# Mutating a nanobody against a DUF86 domain-containing protein

The target, a DUF86 domain-containing protein from the Patescibacteria group: MDNFEKISLRLAKLEEYRKALNRFKAVEAVDLQKDRDKAAIVERNLQLAIECCVDIAELLIISGRLKKADDGKDAIIIVGEAGIIDKEFAREFSKTVGFRNLLIHEYLDIDYQKVAENLKSNLEDFEVFAQSVARYLTG

The starting nanobody: DVQLQASGGGSVQAGGSLRLSCVASQNISNIYLMGWYRQVPGSQRERVALIYGDFGVYAGSVEGRFTISRDNAKNSIYLQMNNLKPEDSAVYYCRAIGSSIYWGQGTQVTVSS

In silico complex, binder last:
């Protein structure tokens, strides 16, 4: 499977995760605190969506022979510096990778206020990222 | 498994128009990335257009002349090709990317000078 196919499959998965999250975009922190099933769906799909974006960035780095990324945040920044996605968007979107680390490493003390507060903007960011990548792959 | 049936090819004079159709064997509402490719004999297939959800993107050689669209009610995507040029002559293939990667049968487009 070539890199275009690997990226394309991840774009399709990203949209799947984005769609699964979209029905929760108006969710309040108290809703997530009270409903373990809802919280699990939001947490897992958000983690998977962020992982797709990082994986796509790393594949773009390899295919474009760009400089090696230090981590997932750096991968997003490098893709922005290369002009594949908007540079200022990339700087802001790279902060979402840090949010994924909170979901994984803070499982005993997840800040559902932050999850709820950031969900709508994260959904918009995933869409902008995916559309920018799709344009790059075709253009 | 998704089966794709492409149609609408034919012969046309330069400057003319054609509309290609690609019908899927199942509901495409959950197939978020689809597209059109073309191939001239002896060459590799090239990407012509992709549609991501409802967001269409185009190769530079066809931008402004071709429009990709989808109609989920008809399980179909389309390629409207305007101001056709002889270099657009090729076999056109549709593609779907869902849980796996699927290709349609080709449809021949021939543009004469």
């Amino acid at each position: 499977m070539d890199n275009f196919e690997k990226i394309s499959l991840r774009l399709a998965k990203l949209e799947e995760y984005r769609k699964a999250l979209n029905r929760f975009k108006a969710v309040e922190a108290v809703d997530l605190q009270k409903d373990r099933d809802k919280a699990a769906i939001v947490e897992r799909n958000l983690q998977l969506a962020i992982e797709c974006c990082v994986d796509i960035a790393e594949l773009l780095i390899i295919s474009g022979r760009l400089k090696k990324a230090d981590d997932g945040k750096d991968a997003i920044i490098i893709v922005g510096e290369a002009g594949i996605i908007d540079k200022e968007f990339a700087r802001e979107f790279s902060k979402t990778v840090g949010f994924r680390n909170l979901l994984i490493h803070e499982y005993l003390d997840i800040d559902y206020q932050k999850v709820a507060e950031n969900l709508k903007s994260n959904l918009e960011d995933f869409e902008v990222f995916a559309q920018s990548v799709a344009r790059y792959l075709t253009g | 498994d998704v089966q794709l049936q492409a149609s609408g090819g034919g012969s046309v004079q330069a400057g003319g128009s054609l509309r290609l159709s690609c019908v899927a064997s199942q509901n495409i509402s959950n197939i978020y990335l689809m597209g059109w490719y073309r191939q001239v004999p002896g060459s590799q297939r090239e990407r012509v257009a992709l549609i991501y959800g409802d967001f269409g993107v185009y190769a530079g050689s066809v931008e402004g002349r071709f429009t990709i669209s989808r109609d989920n009610a008809k399980n179909s995507i389309y390629l409207q090709m305007n101001n056709l040029k002889p270099e657009d002559s090729a076999v056109y293939y549709c593609r779907a990317i869902g849980s796996s990667i699927y290709w349609g049968q080709g449809t021949q487009v021939t543009v004469s000078s």

The site was largely helical, taking in target residues F4 to K19 and A130 to G139. It combined hydrophobic side chains such as F4, L9 and L11 with charged ones such as E15, K19 and R135. All three nanobody CDR loops reached it, as did framework residues Y37 and R47.

Numbering is sequential along each chain and follows no antibody scheme. Every mutation was in the binder, and the starting design served as the first lead. All structures and mutational effects here were inferred by computation, and none was measured.

## Trial 1: G98R/S100A

In CDR3, G98 grazed target L9 and A12, and S100 grazed L9. Relative to the current lead, G98R/S100A sharply lowered predicted affinity. Both new residues only brushed target L9, while binder R95 lost its salt bridge to target E5, and binder L50 and I101 lost hydrophobic contacts. Replacing a flexible glycine may have reshaped the loop, though neither mutation was tested alone.

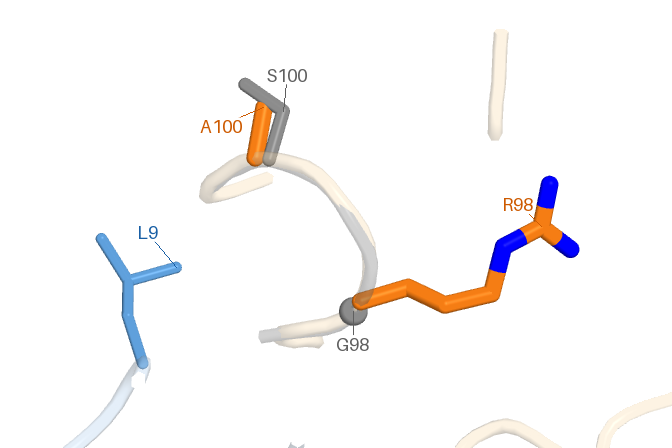
G98R/S100A near target L9, with old side chains in gray, new ones in orange and target residues in blue. Each close-up shows one of several predicted models, with close polar atoms joined by dashes; the text counts only contacts that most of the models share.

## Trial 2: V57D

V57, in CDR2, rested against target A134, R135 and T138. With V57D, predicted binding weakened greatly, and the complex could not be modelled reliably. Despite the nearby arginine, burying a carboxylate here probably cost too much in lost hydration.

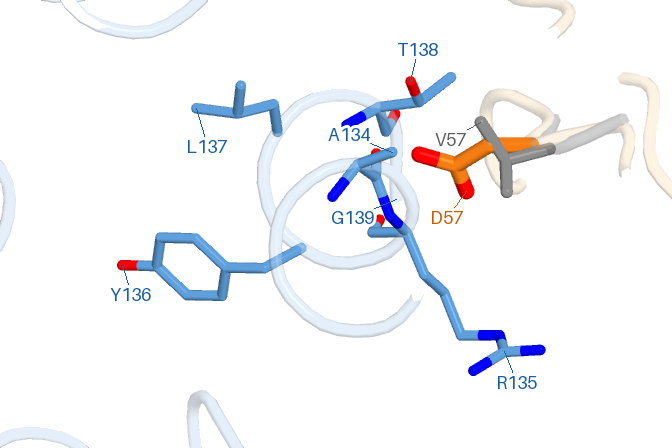
V57D laid onto the earlier design's pose, beside target A134, R135 and T138.

## Trial 3: F55V

The ring of F55, in CDR2, lay against target Q131 and R135. F55V made the nanobody bind far worse in the prediction, leaving its placement uncertain. A short, branched valine probably could not cover those long side chains as the ring had.

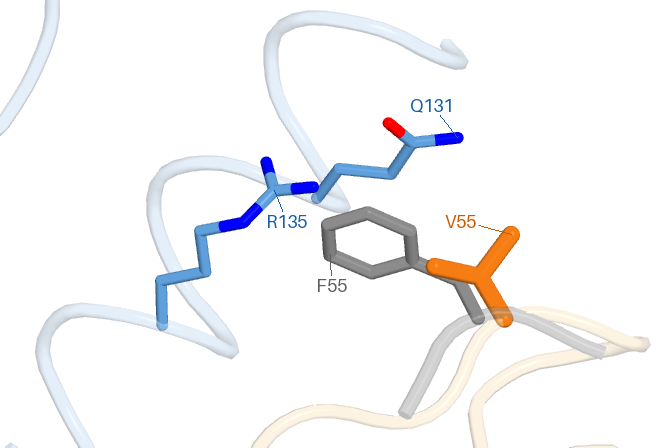
F55V beside target Q131 and R135.

## Trial 4: Y32R

Y32, in CDR1, lay across target E15, E16 and K19. Predicted affinity fell steeply with Y32R, and no dependable binding geometry emerged. Arginine might seem to suit the glutamates, but its large charged tip may have fitted poorly near target R18 and K19.

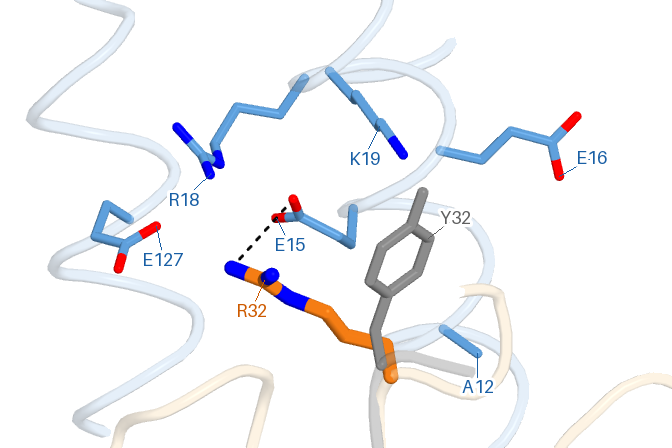
Y32R among target E15, E16, R18 and K19.

## Trial 5: Y58W

Y58, in CDR2, made only glancing contact with target T138 and G139. With Y58W, modelled binding became much weaker. The tryptophan still skimmed T138, so the contacts do not explain a loss this large.

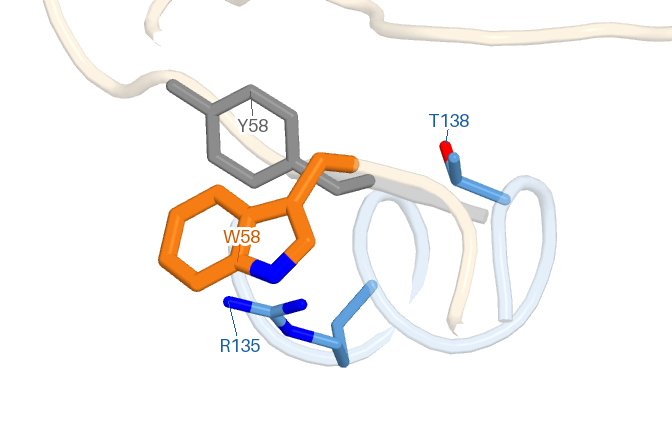
Y58W near target R135 and T138.

## Trial 6: Y32F/F55Y

This pair removed a hydroxyl from Y32, over target E15, E16 and K19, and added one to F55, against target Q131 and R135. It was predicted to make a far poorer binder. F32 kept the same partners, while Y55 stayed against Q131 and traded its packing with R135 for a hydrogen bond. That trade may have been unfavorable, but either mutation could have been responsible.

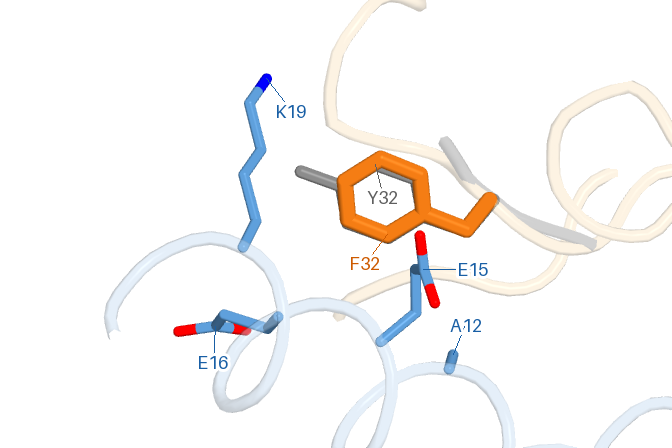
Y32F beside target E15, E16 and K19.

## Trial 7: V57A/I97V

V57 touched target A134, R135 and T138, while I97, in CDR3, touched target S8 and L9. Shortening both raised predicted affinity, and this variant became the current lead.

A57 kept R135 and T138, and V97 kept S8 and L9. Binder L50 shifted from target F4 to T138. Binder R95 gave up its salt bridge to target E5, settling against F4 and hydrogen-bonding to S8. Smaller side chains may have let the surfaces seat more comfortably, although the credit cannot be divided between them.

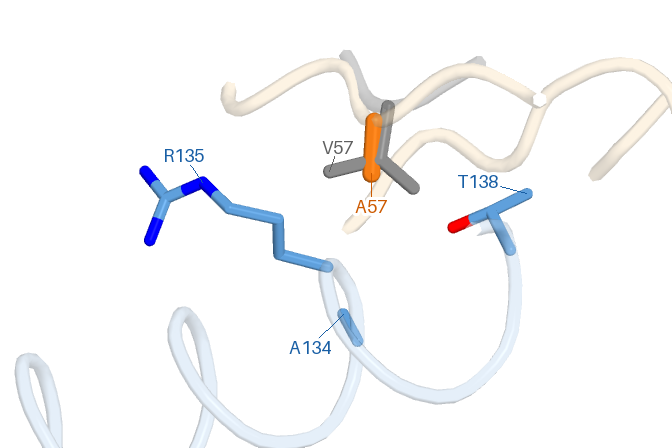
V57A beside target A134, R135 and T138.

## Trial 8: Y52H

Y52, in CDR2, contacted target L11, E15 and A130 and hydrogen-bonded to the backbone of L11 and E15. With Y52H, predicted binding dropped heavily, and the nanobody had no well-defined position. The smaller, more polar ring probably made a poor cover for this partly hydrophobic patch.

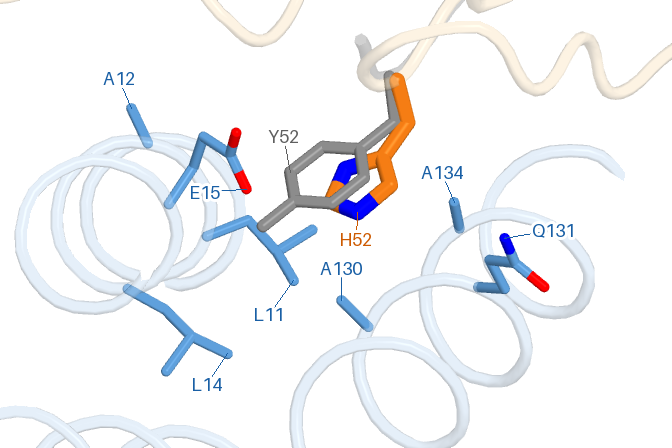
Y52H among target L11, E15 and A130.

## Trial 9: F55L/R95I

F55 lay against target Q131 and R135, and R95, in CDR3, engaged target F4 and S8. F55L/R95I made the nanobody a weaker predicted binder. L55 retained both partners, but I95 made no consistent contact. Despite some gains elsewhere, binder Y32 also lost target E16 and K19, and binder Y52 lost its hydrogen bond to target L11. Losing the arginine's reach is a plausible but unproven cause.

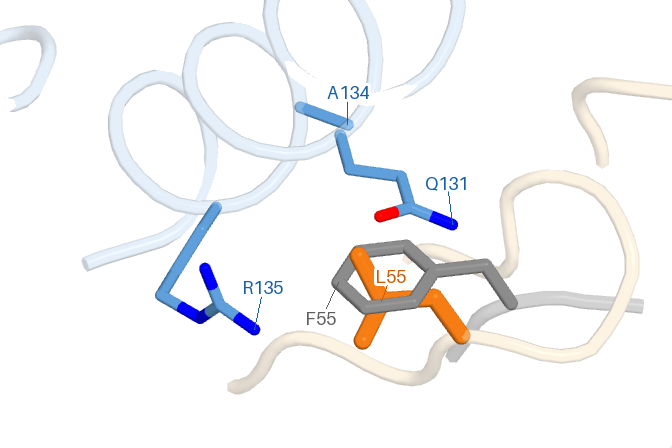
F55L beside target Q131, A134 and R135.

## Trial 10: F55L/I101Y

Here F55L, facing target Q131 and R135, was paired with a mutation of I101, which touched target E5 and L9 from CDR3. Predicted affinity fell far below that of the current lead, and the model found no trustworthy arrangement. Since the previous F55L variant had suffered less, the bulky tyrosine may have added a problem of its own.

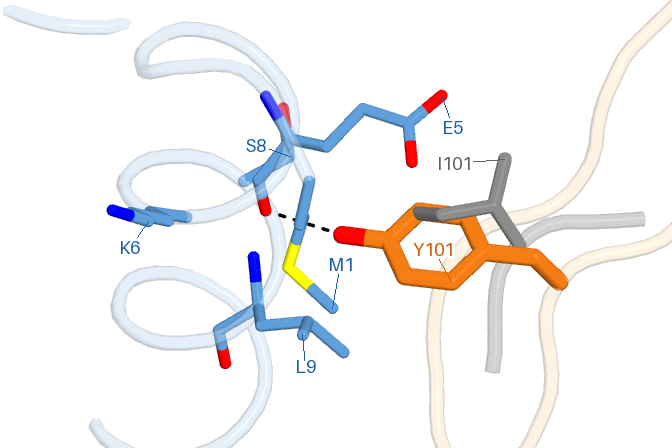
I101Y near target E5, S8 and L9.

## Trial 11: Y32K/S99A

Y32 covered target E15, E16 and K19, whereas S99, in CDR3, only skimmed target L9. With Y32K/S99A, predicted binding held roughly steady, so the lead stayed unchanged.

K32 formed salt bridges with target E15 and E127 but came close to the like-charged R18, and A99 remained peripheral. Binder N30 gained a hydrogen bond to target K19, while binder Y52 lost its hydrogen bonds to the target backbone and its contact with L11. Gains and losses may have cancelled. Given the Y32R result, charge alone seems not to have governed position 32.

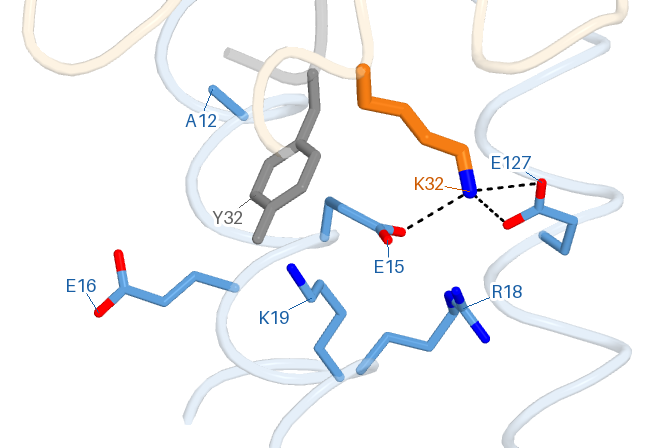
Y32K among target E15, R18 and E127.

## Trial 12: F55Y/Y58P

F55 met target Q131 and R135, and Y58 lay at the fringe by target T138 and G139. Mutating both made modelled binding far worse. Y55 held only Q131, and P58 just brushed T138. Binder N30 and Y52 gained hydrogen bonds, though Y52 lost the one to target L11. Proline may have strained the backbone, but F55Y had now appeared in two poor variants and was also suspect.

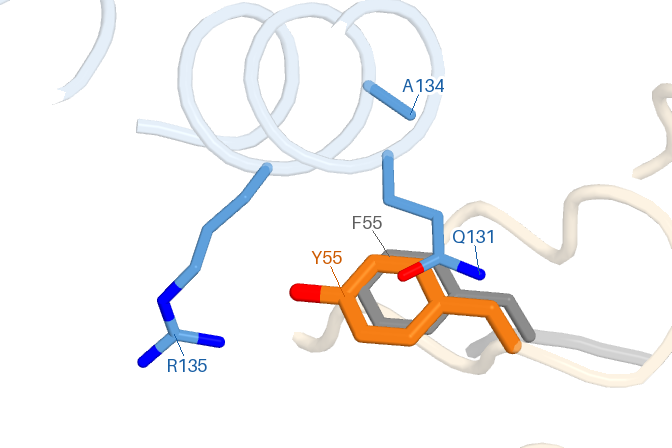
F55Y beside target Q131, A134 and R135.

## Trial 13: S99D

S99 had only a marginal contact with target L9. S99D neither raised nor lowered predicted affinity appreciably, and it was not kept. The aspartate was just as peripheral, so its charge probably stayed in solvent.

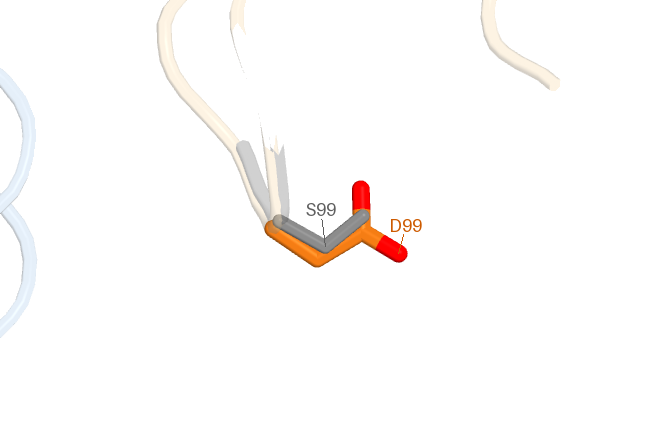
S99D, with no target residue close enough to be drawn.

## Trial 14: G53T

G53, in CDR2, had no persistent contact with the target. With G53T, predicted binding improved, and this variant became the current lead, still carrying V57A/I97V. The threonine rested against target E15, beside binder Y52. It probably filled unused space, and may also have steadied the loop.

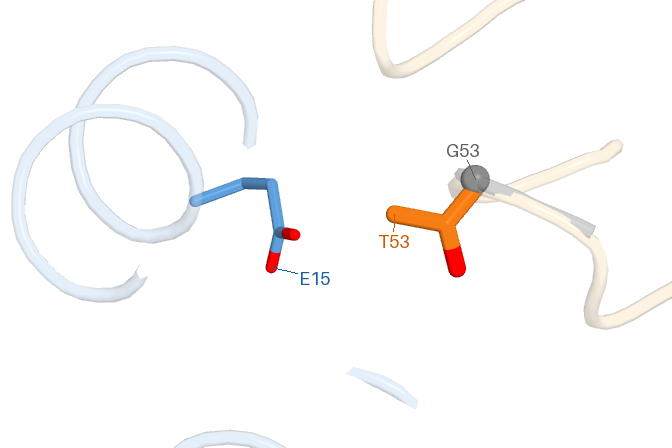
G53T beside target E15.

## Trial 15: T53D

The newly placed T53 lay against target E15. T53D made the nanobody bind worse in the prediction. D53 formed a salt bridge with target K19, and binder Y52 gained a hydrogen bond to E15, but the aspartate's negative charge sat next to that same glutamate. Repulsion probably outweighed the gains.

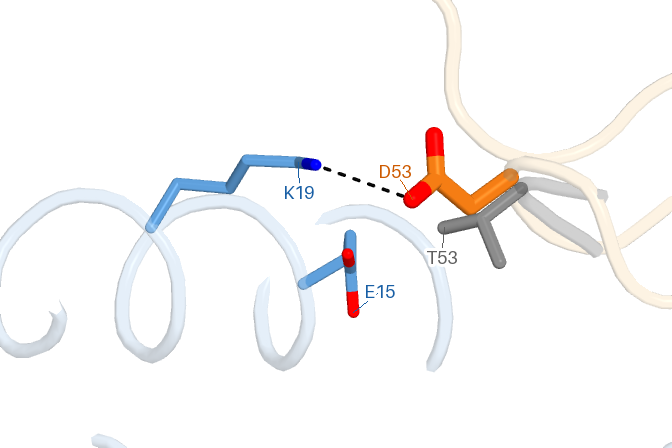
T53D beside target E15 and K19.

## Trial 16: Y32N/Y52I

Y32 spanned target E15, E16 and K19, while Y52 engaged target L11, E15 and A130. Replacing both tyrosines left predicted affinity about level, and the lead was retained.

N32 touched target E15 and hydrogen-bonded to K19 and the backbone of A12. I52 contacted target E15, A130 and A134. Binder T53 gained hydrogen bonds to target E15 and K19, and binder L33 reached target A12, although binder A57 lost target T138. Hydrophobic bulk at 52, together with the new polar contacts, apparently made up for the rings.

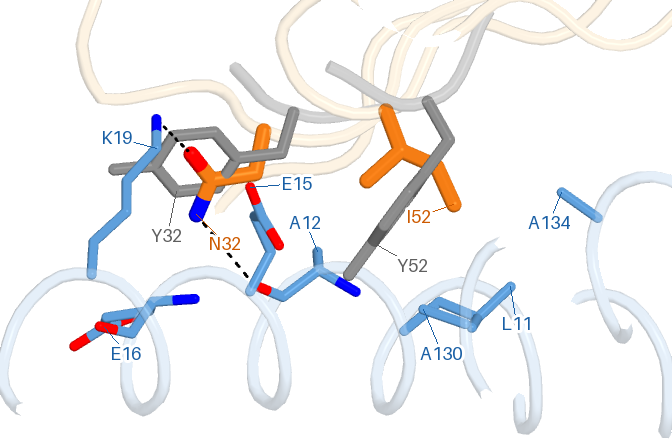
Y32N/Y52I among target A12, E15, K19, A130 and A134.

## Trial 17: S99M

S99 sat at the edge of the interface near target L9. With S99M, modelled binding was essentially unchanged, and the mutation was set aside. Even the long methionine only grazed L9, suggesting that this position offered little to grip.

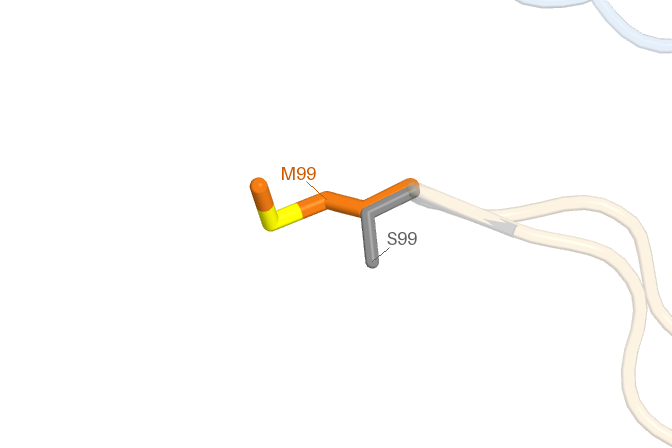
S99M, with no target residue near enough to appear.

## Trial 18: Y52P/R95A

Y52 held target L11, E15 and A130, and R95 held target F4 and S8. Y52P/R95A made a much weaker predicted binder, whose position on the target was unresolved. Removing large side chains from two parts of the interface probably left too little support, and proline may also have distorted CDR2.

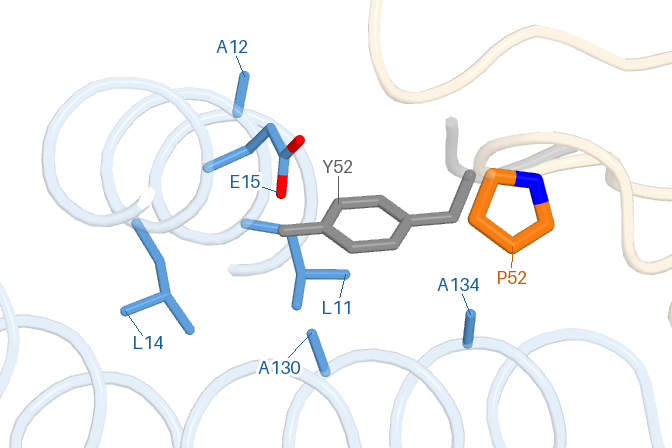
Y52P near target L11, E15 and A130.

## The final design

The best design overall came from trial 14: DVQLQASGGGSVQAGGSLRLSCVASQNISNIYLMGWYRQVPGSQRERVALIYTDFGAYAGSVEGRFTISRDNAKNSIYLQMNNLKPEDSAVYYCRAVGSSIYWGQGTQVTVSS

It carried G53T/V57A/I97V, had a confidently modelled interface, and was predicted to bind far better than the starting nanobody.

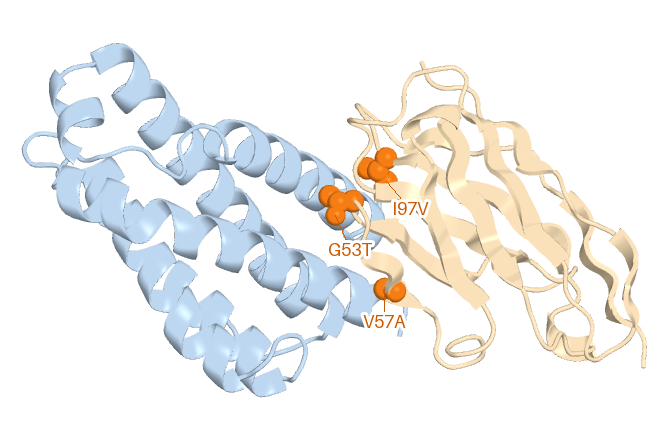
The whole final complex, with the target in pale blue, the binder in pale orange and side chains that differ from the start as orange spheres.

## What this target wants from a binder

Around target E15, the predictions favor hydrophobic bulk at binder position 52 and a small, neutral threonine at 53. Tyrosine served at 52, as did isoleucine alongside Y32N, whereas histidine did not. Tyrosine also suited position 32. Lysine and asparagine were tolerated there in double mutants, but arginine was not.

Along target Q131 to T138, they favor phenylalanine at binder position 55, a small nonpolar residue at 57 and the original tyrosine at 58. Every variant altered at 55 or 58 fared worse, though most carried a second mutation.

Around target F4 to L9, they favor keeping binder R95 and compact aliphatic residues at 97 and 101, with the caveat that these were only changed in pairs. Binder L33, against target S8 and L11, and framework Y37 and R47, against target F4, also carried the interface but were never varied. Position 99 appeared largely indifferent to its side chain.

The predictions argue against aspartate at 53 or 57 and urge caution with proline in CDR2 or with changing G98 and S100 together. A new salt bridge or hydrogen bond did not guarantee a gain, and the favored changes were modest adjustments in the size of uncharged side chains.